# Designing a minibinder against Nonlabens orotate phosphoribosyltransferase

A methionine on a short helical stretch, flanked by other methionines and branched hydrophobic residues, was the most distinctive feature of this site on orotate phosphoribosyltransferase from Nonlabens. The sequence used may represent just one domain of the protein, and the binder was a helical design of 78 residues. Every structure and every change in binding described here came from computation rather than experiment.

Target sequence: MNLESRVVNTQKSPEELYNFLTQVENFKQLLPEDAKFELLGDDKFLFGLKGMPEIKLGLKDSIKFTKVILGSLGDKMQFTLTCSIEQLATGSQAQLVFNGDFNAVMAMMIKGPINKFLEQLATGIEKL

Starting binder: SEEEKIKKEIKKIADFALGGYSREERIEQLKEFLYPLENGAREEVLDALSTFMKIKVDRKKLFKLAREVFKEELKKLQ

Backbone model:
């Protein structure tokens, strides 16, 4: 299963956006105000969106200043969330990709909620 | 009761899966949940539900209650 956000522009440079996303506490700013957010360690956090189970994510890998990869930490769902960053004349272009291996019914159940989540994150990046 | 707790959990999972959908899309999606339950792919539905369930439920009971919940939710929308 592979789902992509729309491509968004931000005024943040690639280095600024990369540094923002690798400080996982900053993800709180990209989530709705009513979302649950709790740091679990330096590179790990828990979040809960309305109607979703709580999800634990951690910084899994990164490539300066072009890619930030978060991975799921629990055993309920196995997935990655990747932000790709490209240099623009002013600022950066970014896209989020959700990737995970799920049975057909599970994929059908989460597709809508995950697309909504990706849109929320993309809009948050756009407003930085 | 135990069954009410289980049904409440199943409804919460259905609400999650239907989040952000229009009424018409929710109807279609509930039919997409019911079809495999009733037409030979129940194990995938039960596996998906079991992934989100906070309590372990006997699979025969989970099947019965999931079918009831999805039908009830579909009826509310139609």
């Amino acid at each position: 299963m592979n789902l992509e956000s729309r491509v968004v522009n931000t005024q943040k440079s690639p280095e600024e956006l990369y540094n923002f996303l690798t400080q996982v506490e900053n993800f709180k700013q990209l989530l709705p105000e009513d979302a649950k957010f709790e740091l679990l360690g330096d590179d790990k956090f828990l979040f809960g969106l309305k109607g979703m189970p709580e999800i634990k994510l951690g910084l899994k890998d990164s490539i300066k200043f072009t890619k930030v990869i978060l991975g799921s930490l629990g055993d309920k769902m196995q997935f990655t969330l990747t932000c790709s960053i490209e240099q623009l004349a002013t600022g950066s272009q970014a896209q989020l990709v959700f990737n995970g291996d799920f049975n057909a019914v599970m994929a059908m159940m989460i597709k809508g909620p995950i697309n909504k989540f990706l849109e929320q994150l993309a809009t948050g990046i756009e407003k930085l | 009761s135990e069954e009410e707790k289980i049904k409440k959990e199943i409804k919460k999972i259905a609400d999650f899966a239907l989040g952000g959908y229009s009424r018409e899309e929710r109807i279609e999606q509930l039919k997409e949940f019911l079809y495999p339950l009733e037409n030979g792919a129940r194990e995938e539905v039960l596996d998906a539900l079991s992934t989100f369930m906070k309590i372990k439920v006997d699979r025969k009971k989970l099947f019965k209650l999931a079918r009831e919940v999805f039908k009830e939710e579909l009826k509310k929308l139609q």

That methionine was the target's M109, which lay against the binder's A17 and F33. The binder's F16, on helix 1, met target M52, P53, I110 and P113, while its F52, on helix 3, met P53, M77, M106 and I110. Each variant was built on the running best and compared with it. All substitutions were in the binder.

## 1. Positions 49 and 70

L to V at position 49, with F to Y at position 70, was predicted to destabilize the complex severely. L49 on helix 3 had only grazed target M109, and F70 on helix 4 had no consistent target contact. The variant could not be placed reliably on the target. Such sparse starting contacts did not explain the loss, though the binder's own packing may have suffered.

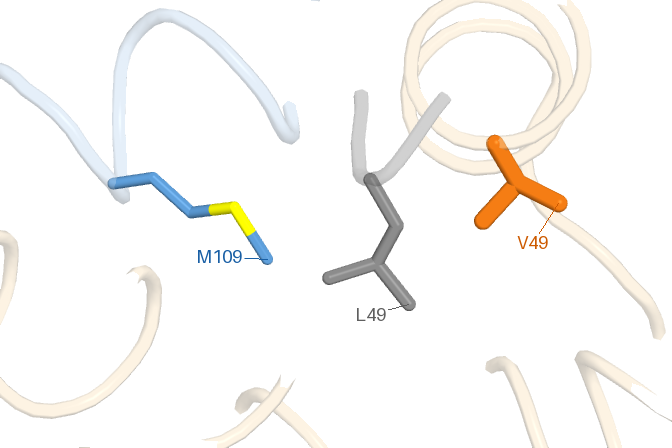
L to V at position 49 near target M109, with the variant laid onto the earlier design's pose, the old side chain gray, the new one orange and the target's residues blue. Dashes in these pictures mark polar contacts in a single prediction; a bond that most other predictions lack is treated as absent in the text.

## 2. Positions 16 and 45

Computed binding went down sharply with F to I at position 16 and V to I at position 45. F16 had covered target M52, P53, I110 and P113, and V45 had rested on V105. No dependable pose emerged. Isoleucine is hydrophobic but lacks a broad, flat face, so it may have covered the proline-rich patch poorly, although its effect could not be separated from that of I45.

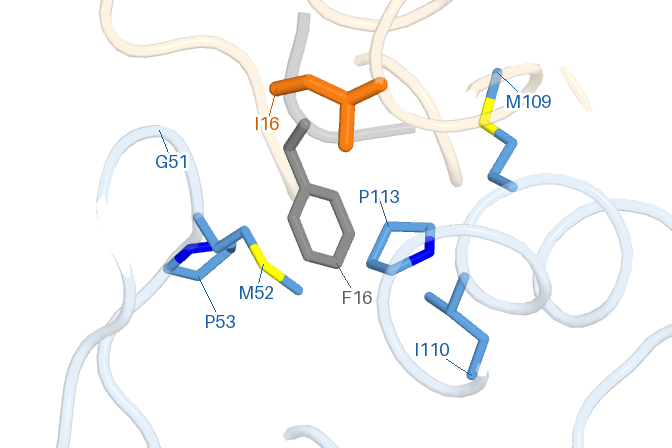
F to I at position 16, with target G51, M52, P53, M109, I110 and P113.

## 3. Positions 12, 48 and 49

K to R at position 12, A to S at position 48 and L to I at position 49 gave a variant expected to be a weaker binder. K12 had made no lasting contact, A48 had sat against target V105 and M106, and L49 had brushed M109. The new pose was too uncertain to read, leaving the cause unresolved.

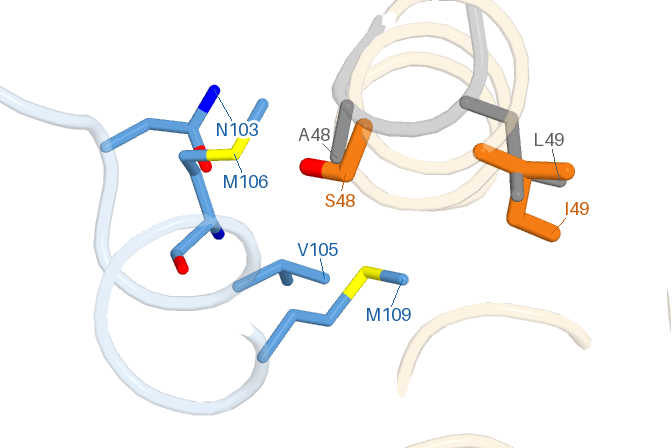
A to S at position 48 and L to I at position 49, with target N103, V105, M106 and M109.

## 4. Positions 29, 44 and 48

Q to V at position 29, E to Q at position 44 and A to L at position 48 were together expected to reduce affinity greatly. Q29 on helix 2 had skimmed target M108, while E44 and A48 had both leaned on V105. Again there was no trustworthy pose. Alanine already reached the target from position 48, so leucine may have crowded that spot.

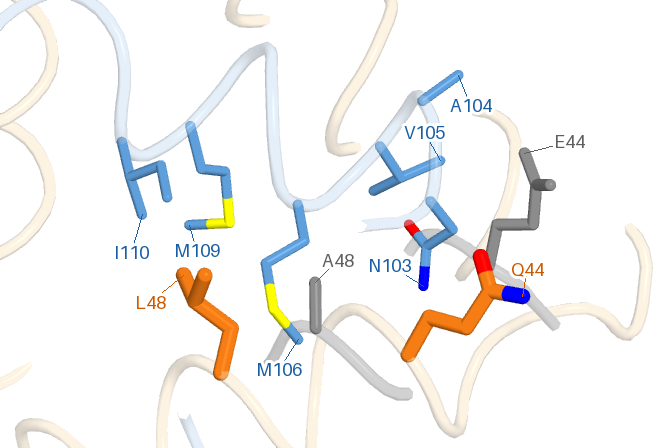
A to L at position 48 and E to Q at position 44, with target residues including N103, V105 and M106.

## 5. Positions 17, 19 and 52

With A to V at position 17, G to I at position 19 and F to V at position 52, computed binding fell. A17 had contacted target M109, the loop residue G19 had lain near G112 and P113, and F52 had spanned P53, M77, M106 and I110. The variant's placement was uncertain. Valine may have been too short at position 52, or the new branched residues may have strained the end of helix 1.

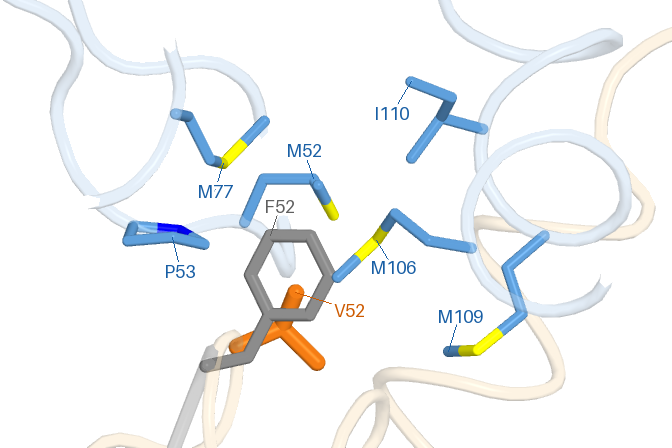
F to V at position 52, with target residues including P53, M77, M106 and I110.

## 6. Positions 16 and 19

F to W at position 16, paired with G to D at position 19, was predicted to stabilize the complex substantially. W16 kept phenylalanine's contacts with target M52, P53, I110 and P113 and extended to G51. Where glycine had hardly met the target, D19 formed a salt bridge with K116.

A wider ring suits the exposed surfaces of proline and glycine, and a carboxylate complements a lysine at the edge of a hydrophobic patch. Either or both could have produced the gain. This variant became the running best.

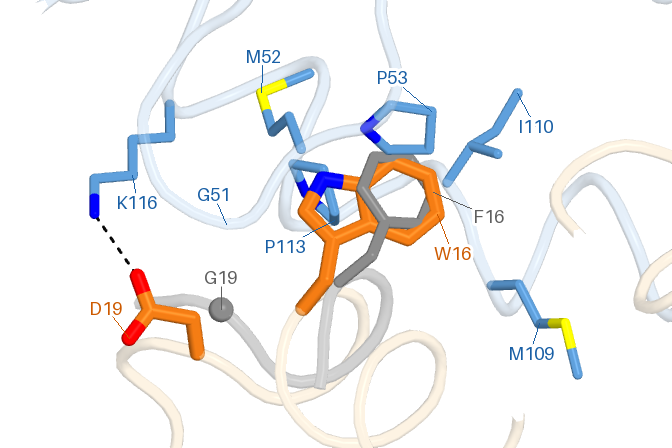
F to W at position 16 and G to D at position 19, with target residues including G51, P53, P113 and K116.

## 7. Positions 29, 47 and 52

A much weaker binder was expected from Q to A at position 29, D to L at position 47 and F to H at position 52. Q29 and D47 had been only marginally in touch with target M108 and N103, respectively, whereas F52 had been well engaged. No reliable pose was found. A plausible cost was placing histidine's polar ring among P53, M77, M106 and I110.

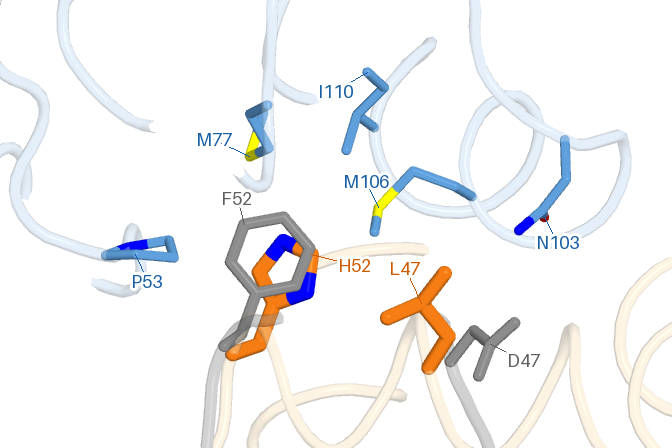
F to H at position 52 and D to L at position 47, with target P53, M77, N103, M106 and I110.

## 8. Positions 32 and 33

E to H at position 32 and F to S at position 33 sent computed binding steeply down. E32 had packed against target M108 and F33 against M109, but both replacements merely grazed M108. Binder Q29 gained contact with M108, while P36 lost V105 and L49 lost M109. Replacing a large ring with a small polar group probably left M109 poorly covered.

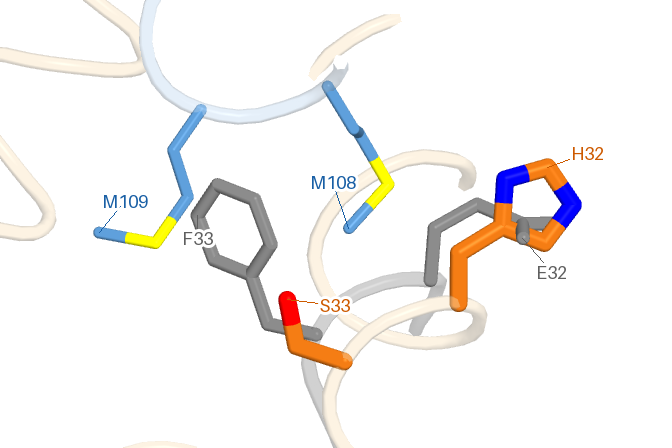
F to S at position 33 and E to H at position 32, with target M108 and M109.

## 9. Positions 19, 44 and 70

D to S at position 19, E to N at position 44 and F to L at position 70 were predicted to destabilize the complex. S19 could not sustain the salt bridge to target K116, N44 kept V105 but lost N103, and L70 gave up a faint contact with M109. Other hydrophobic contacts shifted in both directions. The result was consistent with a useful charge at position 19, without isolating it.

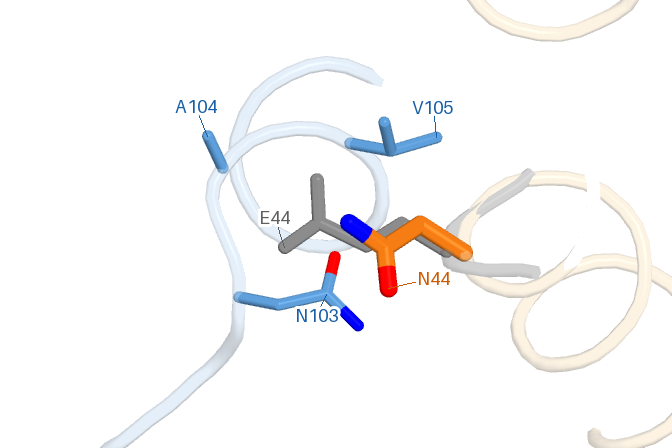
E to N at position 44, with target N103, A104 and V105.

## 10. Positions 12, 44 and 52

Computed binding went up with K to R at position 12, E to D at position 44 and F to L at position 52. Unlike lysine, R12 hydrogen bonded to the backbone of target G51. D44 retained contact with N103 and V105 and added a backbone hydrogen bond to N103. L52 kept M106 and reached M109, giving up P53, M77 and I110.

The added hydrogen bonds may have helped, and leucine may have fitted the methionines well despite its smaller footprint. R12 had also appeared in variant 3, so it was no guarantee by itself. All three substitutions entered the running best.

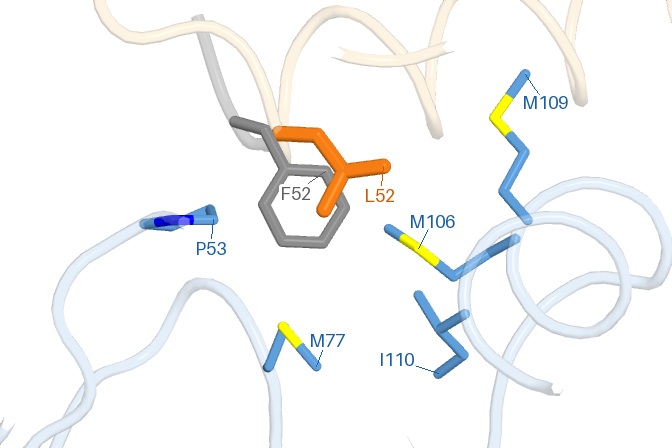
F to L at position 52, with target P53, M77, M106, M109 and I110.

## 11. Positions 12 and 44

R to P at position 12, alongside D to N at position 44, was expected to reduce affinity drastically. P12 lost the hydrogen bond to target G51. N44 still lay against N103 and V105 but lacked the backbone hydrogen bond, and binder D19 lost its own backbone hydrogen bond to K116. Proline interrupts helical hydrogen bonding, so it may have disturbed helix 1 and the following loop.

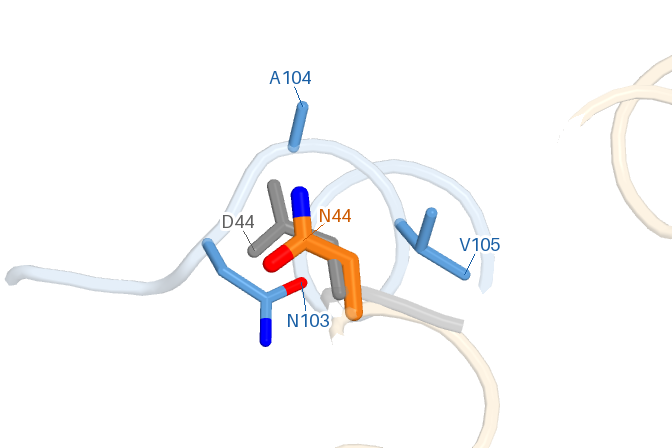
D to N at position 44, with target N103, A104 and V105.

## 12. Positions 12, 29 and 45

The combination of R to S at position 12, Q to F at position 29 and V to I at position 45 was expected to be a weaker binder. S12 no longer hydrogen bonded to target G51. F29 packed against M108 and M109, and I45 stayed on V105, but binder A48 lost V105 and L49 lost M109. The added bulk may have displaced neighboring contacts.

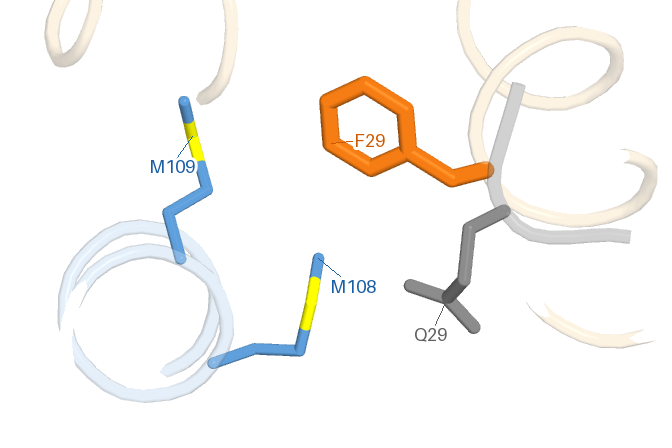
Q to F at position 29 with target M108 and M109, the old binder laid onto the new pose.

## 13. Positions 29, 48 and 75

Q to M at position 29, A to S at position 48 and K to R at position 75 were expected to enhance affinity. M29 settled against target M108, which glutamine had scarcely reached. S48 kept alanine's contact with M106, lost V105, and formed hydrogen bonds to N103 and the M106 backbone. Position 75 stayed away from the target, and binder D44 lost its backbone hydrogen bond.

Flexible methionine suits a hydrophobic neighbor, and serine offers a hydroxyl with little added bulk. S48 had also been in variant 3, suggesting that its neighbors mattered. All three were carried forward in the running best.

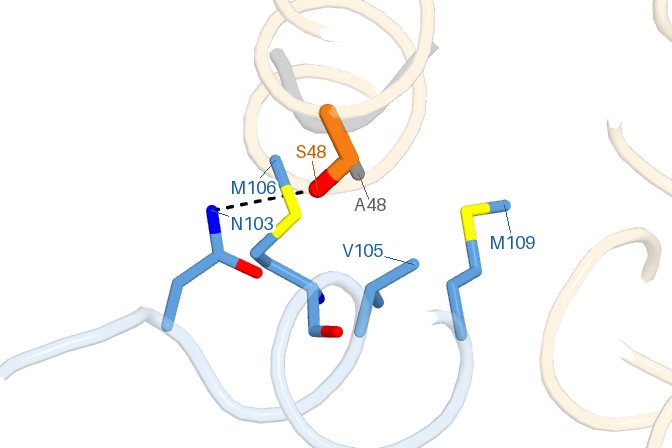
A to S at position 48, with target N103, V105, M106 and M109.

## 14. Positions 13, 36 and 39

I to V at position 13, P to A at position 36 and N to K at position 39 left computed binding essentially unchanged. V13 lost a slight contact with target M109, A36 gained one with V105, and position 39 remained outside the interface. Binder L52 picked up I110, while M29 lost M108 and S48 lost its hydrogen bond to N103. These shifts may have offset each other, and the running best was retained.

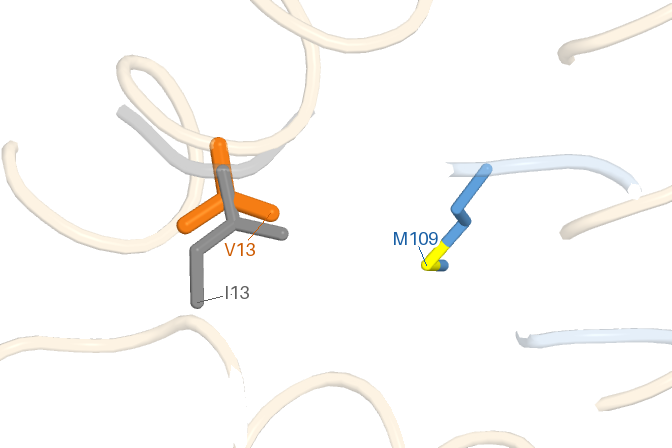
I to V at position 13, with target M109.

## 15. Positions 32, 33 and 44

Computed binding dropped after E to K at position 32, F to A at position 33 and D to R at position 44. K32 still contacted target M108, and R44 still contacted N103 and V105. A33 lost phenylalanine's packing on M108 and M109, and binder L49 also lost M109. As in variant 8, the missing ring was a likely cause, though the charge reversals could have contributed.

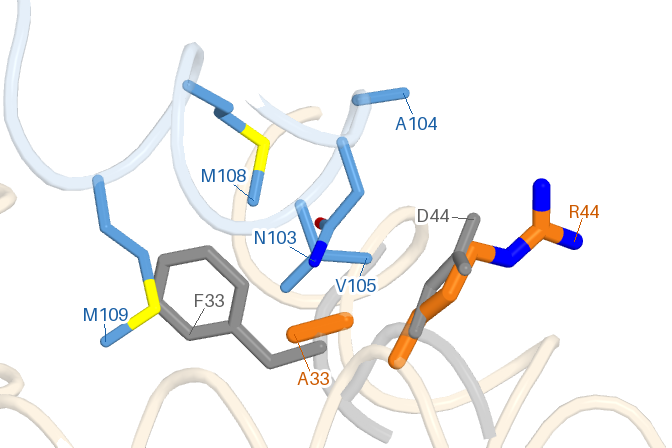
D to R at position 44 and F to A at position 33, with target N103, A104, V105, M108 and M109.

## 16. Positions 21 and 32

Y to D at position 21 and E to L at position 32 were predicted to destabilize the complex heavily. The loop residue Y21 had lain against target G112, a contact D21 did not keep. L32 remained on M108, although binder F33 lost that contact. Glycine leaves the backbone accessible to a flat ring, and a short carboxylate was probably a poor replacement.

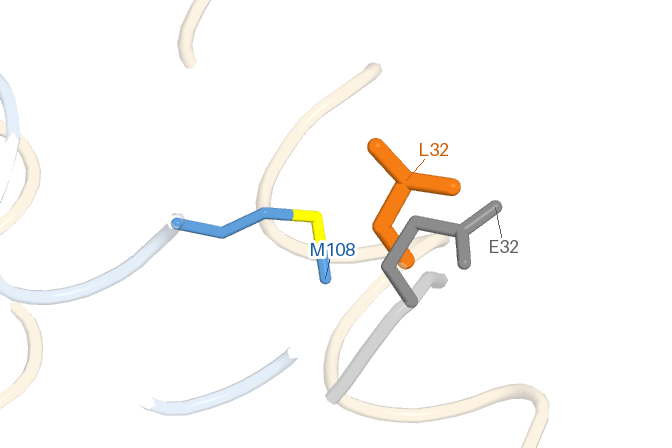
E to L at position 32, with target M108.

## 17. Positions 16 and 48

W to V at position 16, with S to M at position 48, was expected to reduce affinity. V16 contacted target G51 and M109 but lost M52, I110 and P113. M48 packed against V105, M106 and M109 at the expense of serine's hydrogen bonds. Binder I13 and F33 gained contacts, but D19 lost its backbone hydrogen bond, Y21 lost G112 and L49 lost M109. The new hydrophobic contacts apparently did not compensate.

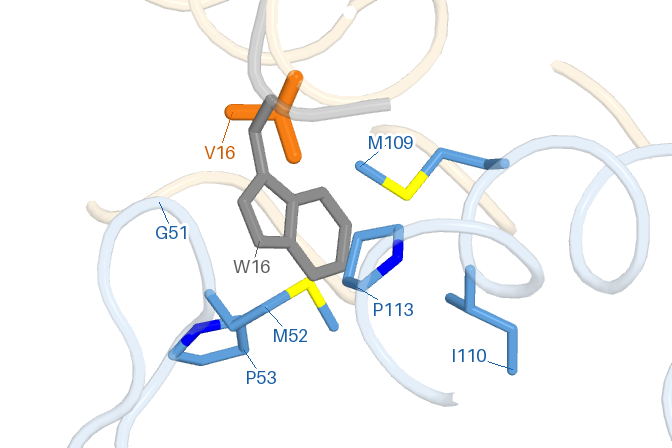
W to V at position 16, with target G51, M52, P53, M109, I110 and P113.

## The final design and the target's preferences

Variant 13 was the best overall, with a confidently modelled interface, and was expected to be a much stronger binder than the starting design.

Final binder: SEEEKIKKEIKRIADWALDGYSREERIEMLKEFLYPLENGAREDVLDSLSTLMKIKVDRKKLFKLAREVFKEELRKLQ

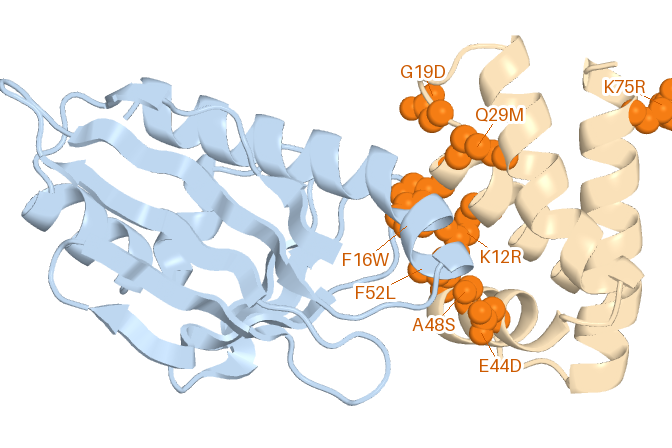
The final complex, with the target pale blue, the binder pale orange and the side chains that differ from the start as orange spheres.

Because substitutions always came in groups, the preference at any one position remained an inference. The predictions favored a hydrophobic center with aromatic cover: binder W16 over target G51, M52, I110 and P113, Y21 against G112, and F33 on M108 and M109. Binder A17, L49 and L52 surrounded M109, while M29 lay on M108 and V45 on V105. Around that center, they favored polar residues with specific partners: R12 for the G51 backbone, D19 for K116, a small S48 for N103 and the M106 backbone, and D44 beside N103.

The predictions argued against removing the rings at positions 16, 21 and 33, putting bulky residues at position 48, using valine or histidine at position 52, shortening or branching L49 close to the backbone, and introducing proline at position 12.